Mutating a minibinder against a head-tail connector protein

The surface this binder covered was a mostly helical face of a head-tail connector protein from Nitrobacteraceae, with nonpolar side chains lying among polar and charged ones. The 78-residue minibinder met it with two helices.

Target sequence: MDLITIEEANDQLRLDLESDEGSPPDYSVDIRFAEVERMIAAATSTVEDYIASYVVREAPTWDEDTAPAQVKAATLMILAWLWEHRGDEDALAEGYLSVAVKALLHRYHDPVCA

Starting binder: SEKEEKRERLLAEIADLEDLVEYLEDELEKGKREAAQAKDDGDEKKYRRILTEMDYIKMVIEIYKAEIEELKAELAAL

This is the structural model for those sequences.
């Protein structure tokens, strides 16, 4: 499940995505929508993978409504980084688990096993 | 003791977060030097990226400082 909404991503990236003014708004009318959605999924997977390297007993089952604020913030930071570096796969290899992201996820990640 | 176990857990968590905040404050100081270097180099893209990273670090510091205060209050209530 995605950890952040399209609206939260839109605000973070300052994209001002076009929408149909519905309730809820339908952002799929914007040509950038599919790429943003893919990056939301990638950022979510990055966070879940980082946390899973520690959590053995109770894997997180968060969604955009239940994720802790710190987890959502980390996901948004990773999303911003992915957006900035789209098309640069070498930059993605190590760069987007920044100091701030790791600090936010600190309580959910502590390598115990050797 | 369950009360003593909780006290030990709170003390350990406070110490861990205080160490993390100190680390982040050191990283913030490193960021200031790197930003100054990027500005001197004329690398505007790198400069702006460092400032963004520093803002993120500042936000995390504030989050954990607030949590430390909550944990200290919980410890005092034991």
């Amino acid at each position: 499940m995605d950890l952040i909404t399209i609206e939260e991503a839109n605000d973070q990236l300052r994209l001002d995505l076009e929408s149909d003014e519905g309730s809820p708004p339908d952002y799929s009318v914007d040509i950038r929508f599919a790429e943003v959605e893919r990056m939301i999924a990638a950022a979510t997977s990055t966070v879940e993978d980082y946390i899973a390297s520690y959590v053995v007993r109770e894997a997180p089952t968060w969604d955009e409504d239940t994720a802790p604020a710190q987890v959502k913030a980390a996901t948004l930071m990773i999303l911003a980084w992915l957006w900035e570096h789209r098309g640069d796969e070498d930059a993605l290899a190590e760069g987007y688990l920044s100091v701030a992201v790791k600090a936010l996820l600190h309580r959910y990640h502590d390598p115990v096993c050797a | 003791s369950e009360k003593e176990e909780k006290r030990e857990r709170l003390l350990a968590e406070i110490a861990d977060l205080e160490d993390l905040v100190e680390y982040l404050e050191d990283e913030l100081e490193k960021g200031k030097r790197e930003a100054a270097q990027a500005k001197d180099d004329g690398d505007e893209k790198k400069y702006r990226r460092i400032l963004t990273e520093m803002d993120y670090i500042k936000m995390v510091i504030e989050i954990y400082k607030a949590e430390i205060e909550e944990l200290k209050a919980e410890l005092a209530a034991l």

All structures here were computed, and every verdict on binding is a prediction from a modelled interface, not a measurement. Each round mutated the running best and was compared with it. Mutations always refer to the binder.

Round 1. V60A shortened a helix 2 valine that sat against the target's A100, A103 and L104. The modelled interaction got much weaker, and the starting design stayed the running best. No reliable pose emerged. Alanine probably could not fill the space over this shallow nonpolar patch as the branched valine had.

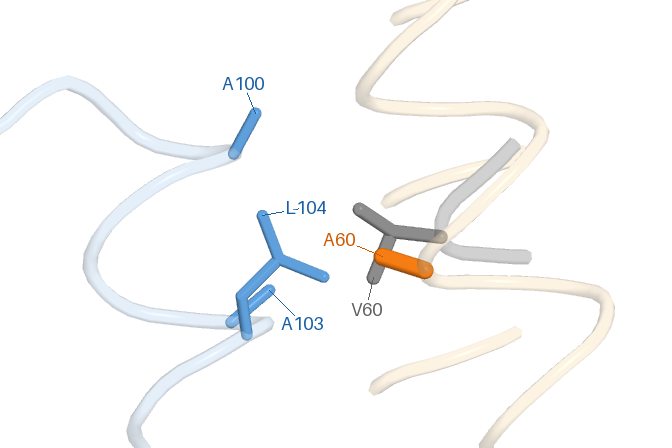
V60A beside target A100, A103 and L104, with the old side chain gray, the new one orange and target residues blue. Throughout, dashed lines are the polar contacts of just the one model drawn; the description keeps to bonds found in a majority of the models.

Round 2. L20A+E27D trimmed two helix 1 residues: L20 had rested on target A103 and H106, and E27 on target V99. The pair was predicted to be strongly deleterious and was dropped. The variant could not be placed with confidence. Shorter side chains may have failed to reach the target, though neither mutation could be blamed alone.

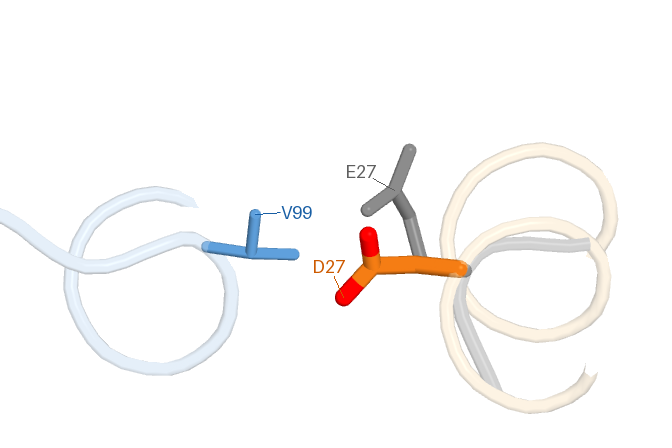
E27D near target V99, with the variant laid onto the earlier design's pose.

Round 3. Y23W+E67L changed a helix 1 tyrosine lying on target V99 and a helix 2 glutamate salt-bridged to target R107. This variant underperformed in silico and was not kept. W23 still met V99, but L67 only grazed target Q70 and R107, and binder Y56 lost its hydrogen bond to target Q12. Giving up the charge pair was a plausible cost, although the tryptophan may have contributed.

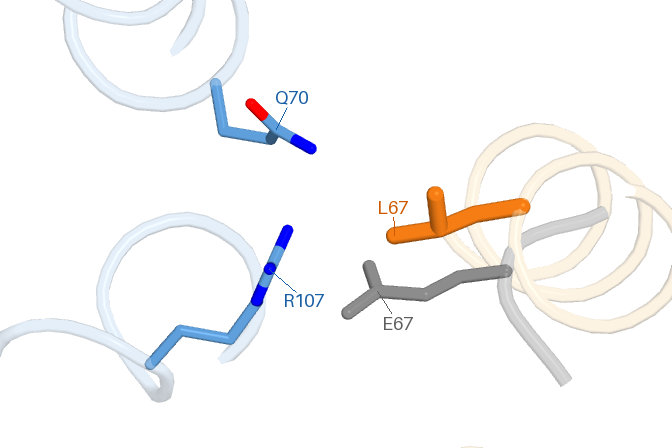
E67L with target Q70 and R107.

Round 4. E53L replaced a helix 2 glutamate that hydrogen-bonded to target S98. The mutation was computed to be favorable and became the running best. L53 settled against target W81, as did binder R49. The hydrogen bonds from binder D16 to target H106 and binder Y56 to target Q12 disappeared. Covering the tryptophan's broad ring with nonpolar atoms apparently outweighed the lost polar contacts.

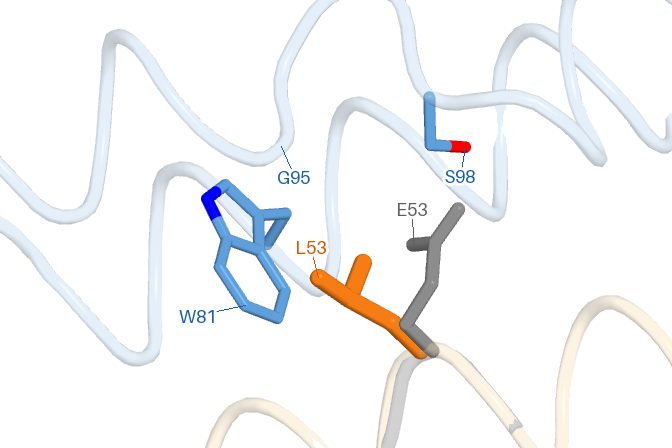
E53L with target W81, G95 and S98, the old binder laid onto the new pose.

Round 5. L20F+I57S altered the helix 1 leucine against target H106 and a helix 2 isoleucine against target V99. The combination was expected to hurt badly, so the E53L design stood. There was no trustworthy pose to inspect. Serine may have left V99 poorly covered, or the rigid phenyl ring may have crowded H106.

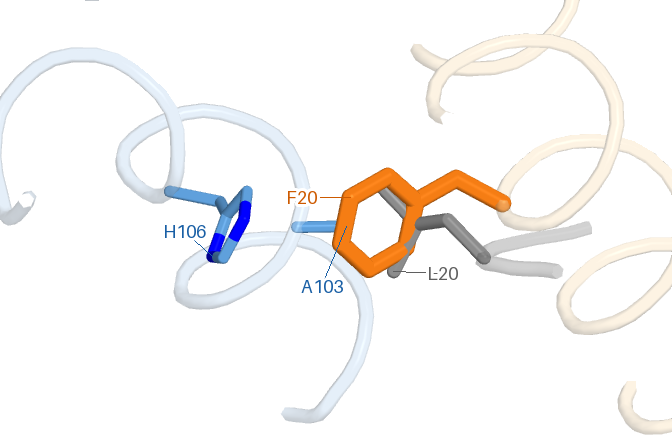
L20F with target A103 and H106.

Round 6. R49L+Y64W changed two helix 2 positions. R49 had touched target W81 and A91 and formed a salt bridge with target E94; Y64 had leaned on target A103 and hydrogen-bonded to its backbone. The modelled interaction got stronger, and both mutations joined E53L in the running best. L49 retained the W81 and A91 contacts without the salt bridge. W64 kept the backbone bond while spreading across target Q70, L104 and R107. Binder E13 gained a salt bridge to R107, binder E67 packed against that arginine, and binder D16 regained its bond to target H106. The larger indole ring may have organized this end of the site, but its share of the gain was not isolated.

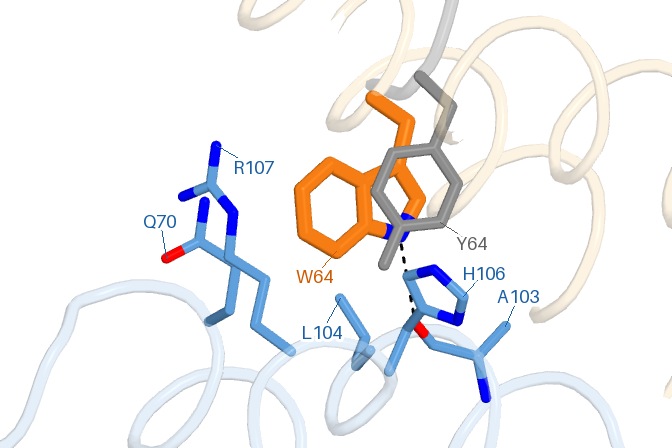
Y64W among target Q70, A103, L104, H106 and R107.

Round 7. T52F put an aromatic ring in place of a helix 2 threonine that touched target W81. It underperformed by a wide margin in silico and was discarded. With no dependable pose, the cause remained uncertain. Phenylalanine may have been too bulky and rigid for a position that suited a polar side chain.

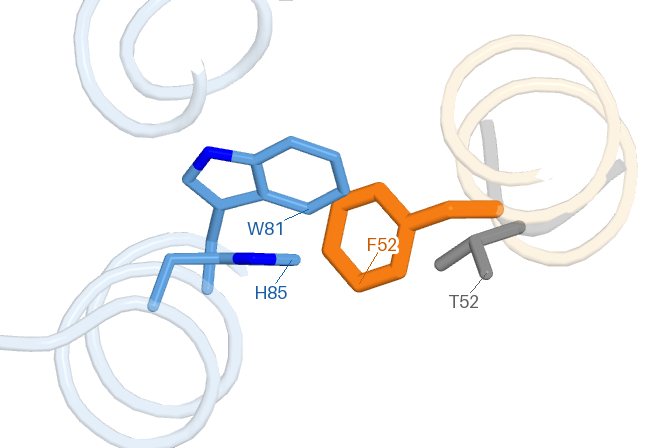
T52F near target W81 and H85, with the variant laid onto the earlier design's pose.

Round 8. E27Y+L49E swapped the helix 1 glutamate on target V99 and the helix 2 leucine on target W81 and A91. The result was computed to be unfavorable, leaving the running best unchanged. Y27 stayed on V99, whereas E49 merely brushed target H85. Binder T52 and L53 came off W81, and binder K45 lost its salt bridge to target D88. A carboxylate near the target's acidic D88 and E94 may have pushed this region away, though E27Y was not tested separately.

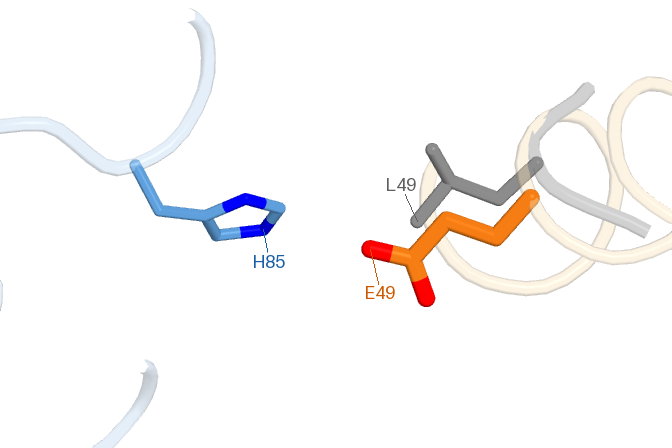
L49E near target H85, the old binder laid onto the new pose.

Round 9. L53E+W64T restored the original glutamate where leucine had met target W81, and replaced the tryptophan that spanned target Q70, L104 and R107 and bonded to the A103 backbone. Together they were predicted to be highly deleterious and were rejected. No convincing pose was found. Glutamate had already fared worse than leucine at 53, and threonine was probably too small to stand in for the indole.

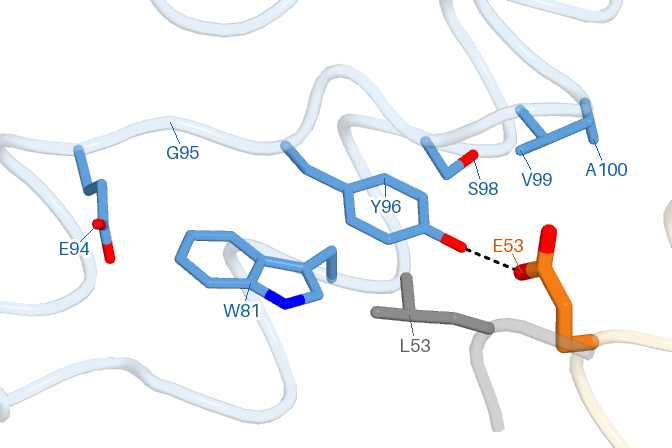
L53E with target W81, E94, G95, Y96, S98, V99 and A100.

Round 10. Y56V+E67R changed the helix 2 tyrosine lying across target M77 and W81, along with the glutamate paired with target R107. The modelled interaction weakened sharply, and neither mutation was carried forward. The binder's placement was uncertain. Turning a salt bridge into two facing positive charges was an obvious suspect, though valine's poor helix propensity could also have mattered.

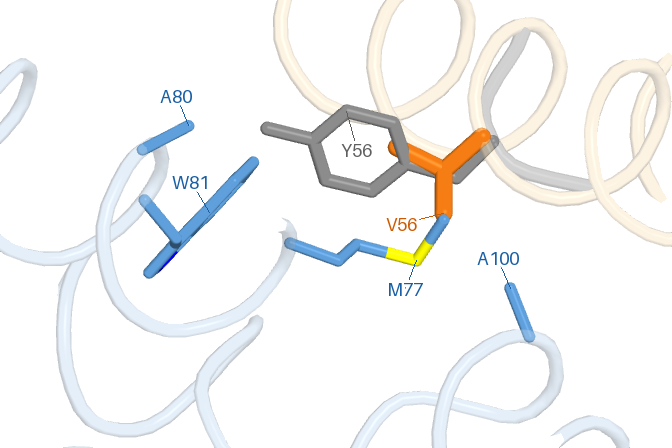
Y56V near target M77, A80, W81 and A100, with the variant laid onto the earlier design's pose.

Round 11. T52Q+Y56F revisited the threonine on target W81 and the tyrosine on target M77 and W81. The pair was predicted to be about neutral, so the round 6 design remained the running best. Q52 stayed on W81 and added a hydrogen bond to target H85, while F56 kept the tyrosine's packing. The hydroxyl at 56 seemed dispensable, and the new bond brought no net gain in this pairing.

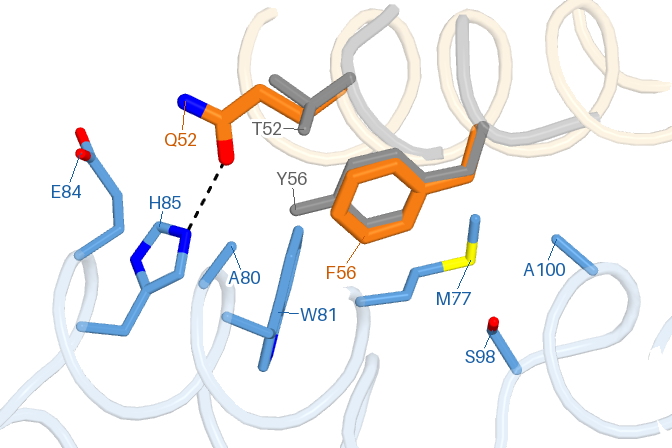
T52Q+Y56F with target M77, A80, W81, E84, H85, S98 and A100.

Round 12. D16H+L24Y placed rings at two helix 1 sites, where D16 had hydrogen-bonded to target H106 and L24 had rested on target A103. This was computed to be very unfavorable and was set aside. The model gave no credible pose. Histidine might have disrupted the bond, or tyrosine might have overfilled the space above the small alanine.

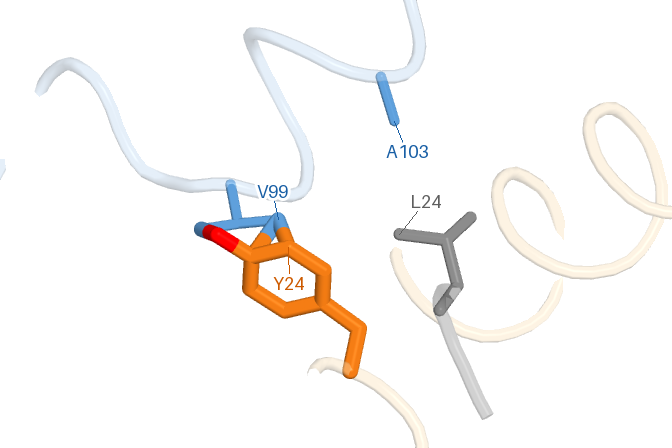
L24Y with target V99 and A103.

Round 13. D16E+W64H lengthened the aspartate bonded to target H106 and shrank the tryptophan covering target Q70, L104 and R107. These mutations were expected to hurt severely, and the running best held. Again the pose was unreliable. Histidine offers less nonpolar surface than tryptophan, which would fit round 9, but the longer acid could also have spoiled the hydrogen bond's geometry.

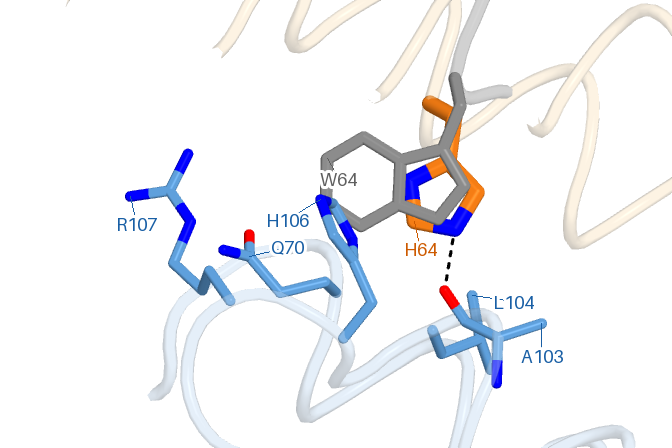
W64H among target Q70, A103, L104, H106 and R107.

Round 14. L49V+L53A shortened both helix 2 leucines on target W81, of which L49 also reached target A91. The modelled interaction got weaker, so the leucines stayed. V49 held on to W81 but lost A91, and A53 touched W81 and target Y96. The smaller side chains preserved a pose but presumably buried less of the surface around W81.

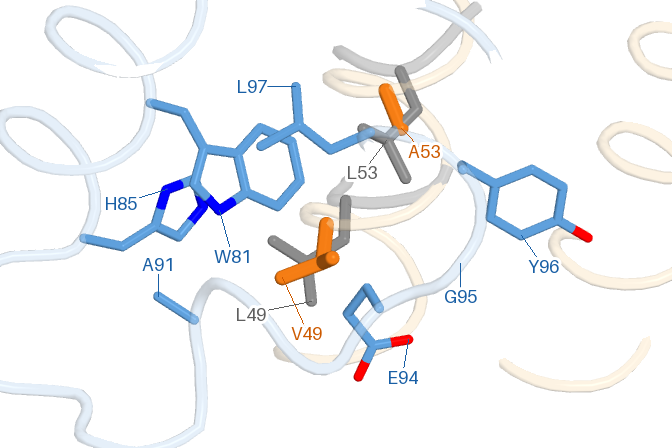
L49V+L53A with target W81, H85, A91, E94, G95, Y96 and L97.

Round 15. T52E+Y56N put polar residues in place of the threonine on target W81 and the tyrosine on target M77 and W81. The variant outperformed the running best in silico and replaced it. E52 lay along W81 and hydrogen-bonded to target H85, while N56 touched only M77. A carboxylate may have suited the histidine better than glutamine's amide did in round 11, or the smaller residue at 56 may have eased the fit. The contacts did not settle which, but an aromatic at 56 was evidently not required here.

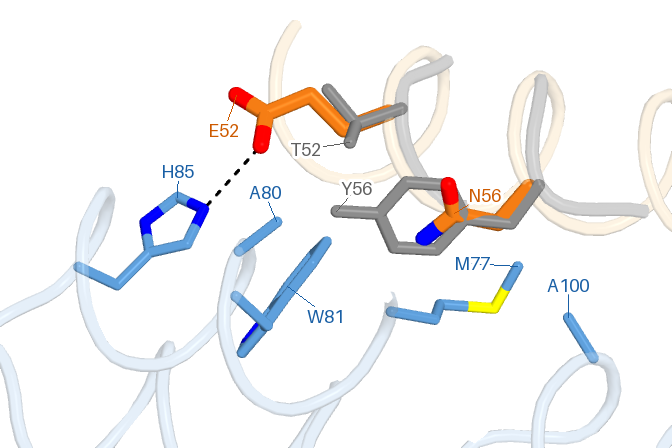
T52E+Y56N with target M77, A80, W81, H85 and A100.

Round 16. M59L exchanged a helix 2 methionine that only skimmed target M77. Its predicted effect was roughly neutral, and methionine was retained. L59 made similarly marginal contact, suggesting that this position at the edge of the interface contributed little with either side chain.

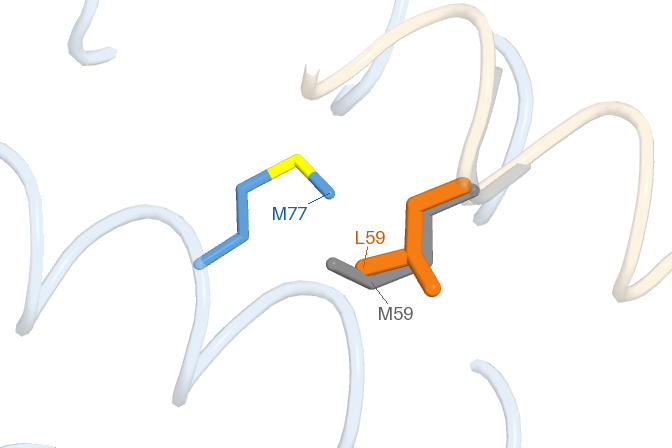
M59L beside target M77.

The overall best was the round 15 design, carrying R49L+T52E+E53L+Y56N+Y64W. It had a confidently modelled interface and was predicted to bind far better than the start.

Final binder: SEKEEKRERLLAEIADLEDLVEYLEDELEKGKREAAQAKDDGDEKKYRLILELMDNIKMVIEIWKAEIEELKAELAAL

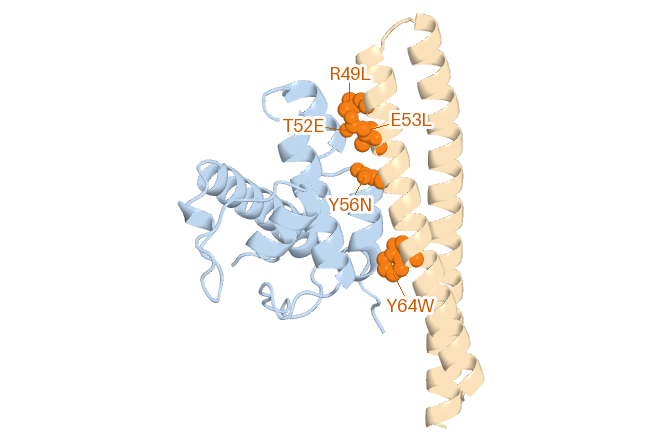
The whole final complex, with the target pale blue, the binder pale orange and side chains that differ from the start as orange spheres.

For this target, the predictions favored nonpolar cover on two patches, mainly from helix 2. One was around target W81, best served by leucines at binder 49 and 53. The other was target A100, A103 and L104, with valine at binder 60 and the large ring of W64 alongside. Binder L20, Y23, L24, E27 and I57 extended the contact over target V99, A103 and H106.

At the rim, the favored design matched the target's polar groups: binder E13 and E67 with R107, D16 with H106, E52 with H85, and K45 with D88. Binder 56 accepted an aromatic or, together with E52, asparagine.

The predictions most directly argued against alanine at 60, phenylalanine at 52 and glutamate at 53. Evidence from paired mutations, which is less certain, also discouraged an acid at 49, shrinking 49, 53 or 64, removing or reversing the charge at 67, and resizing helix 1 residues 16, 20 or 24.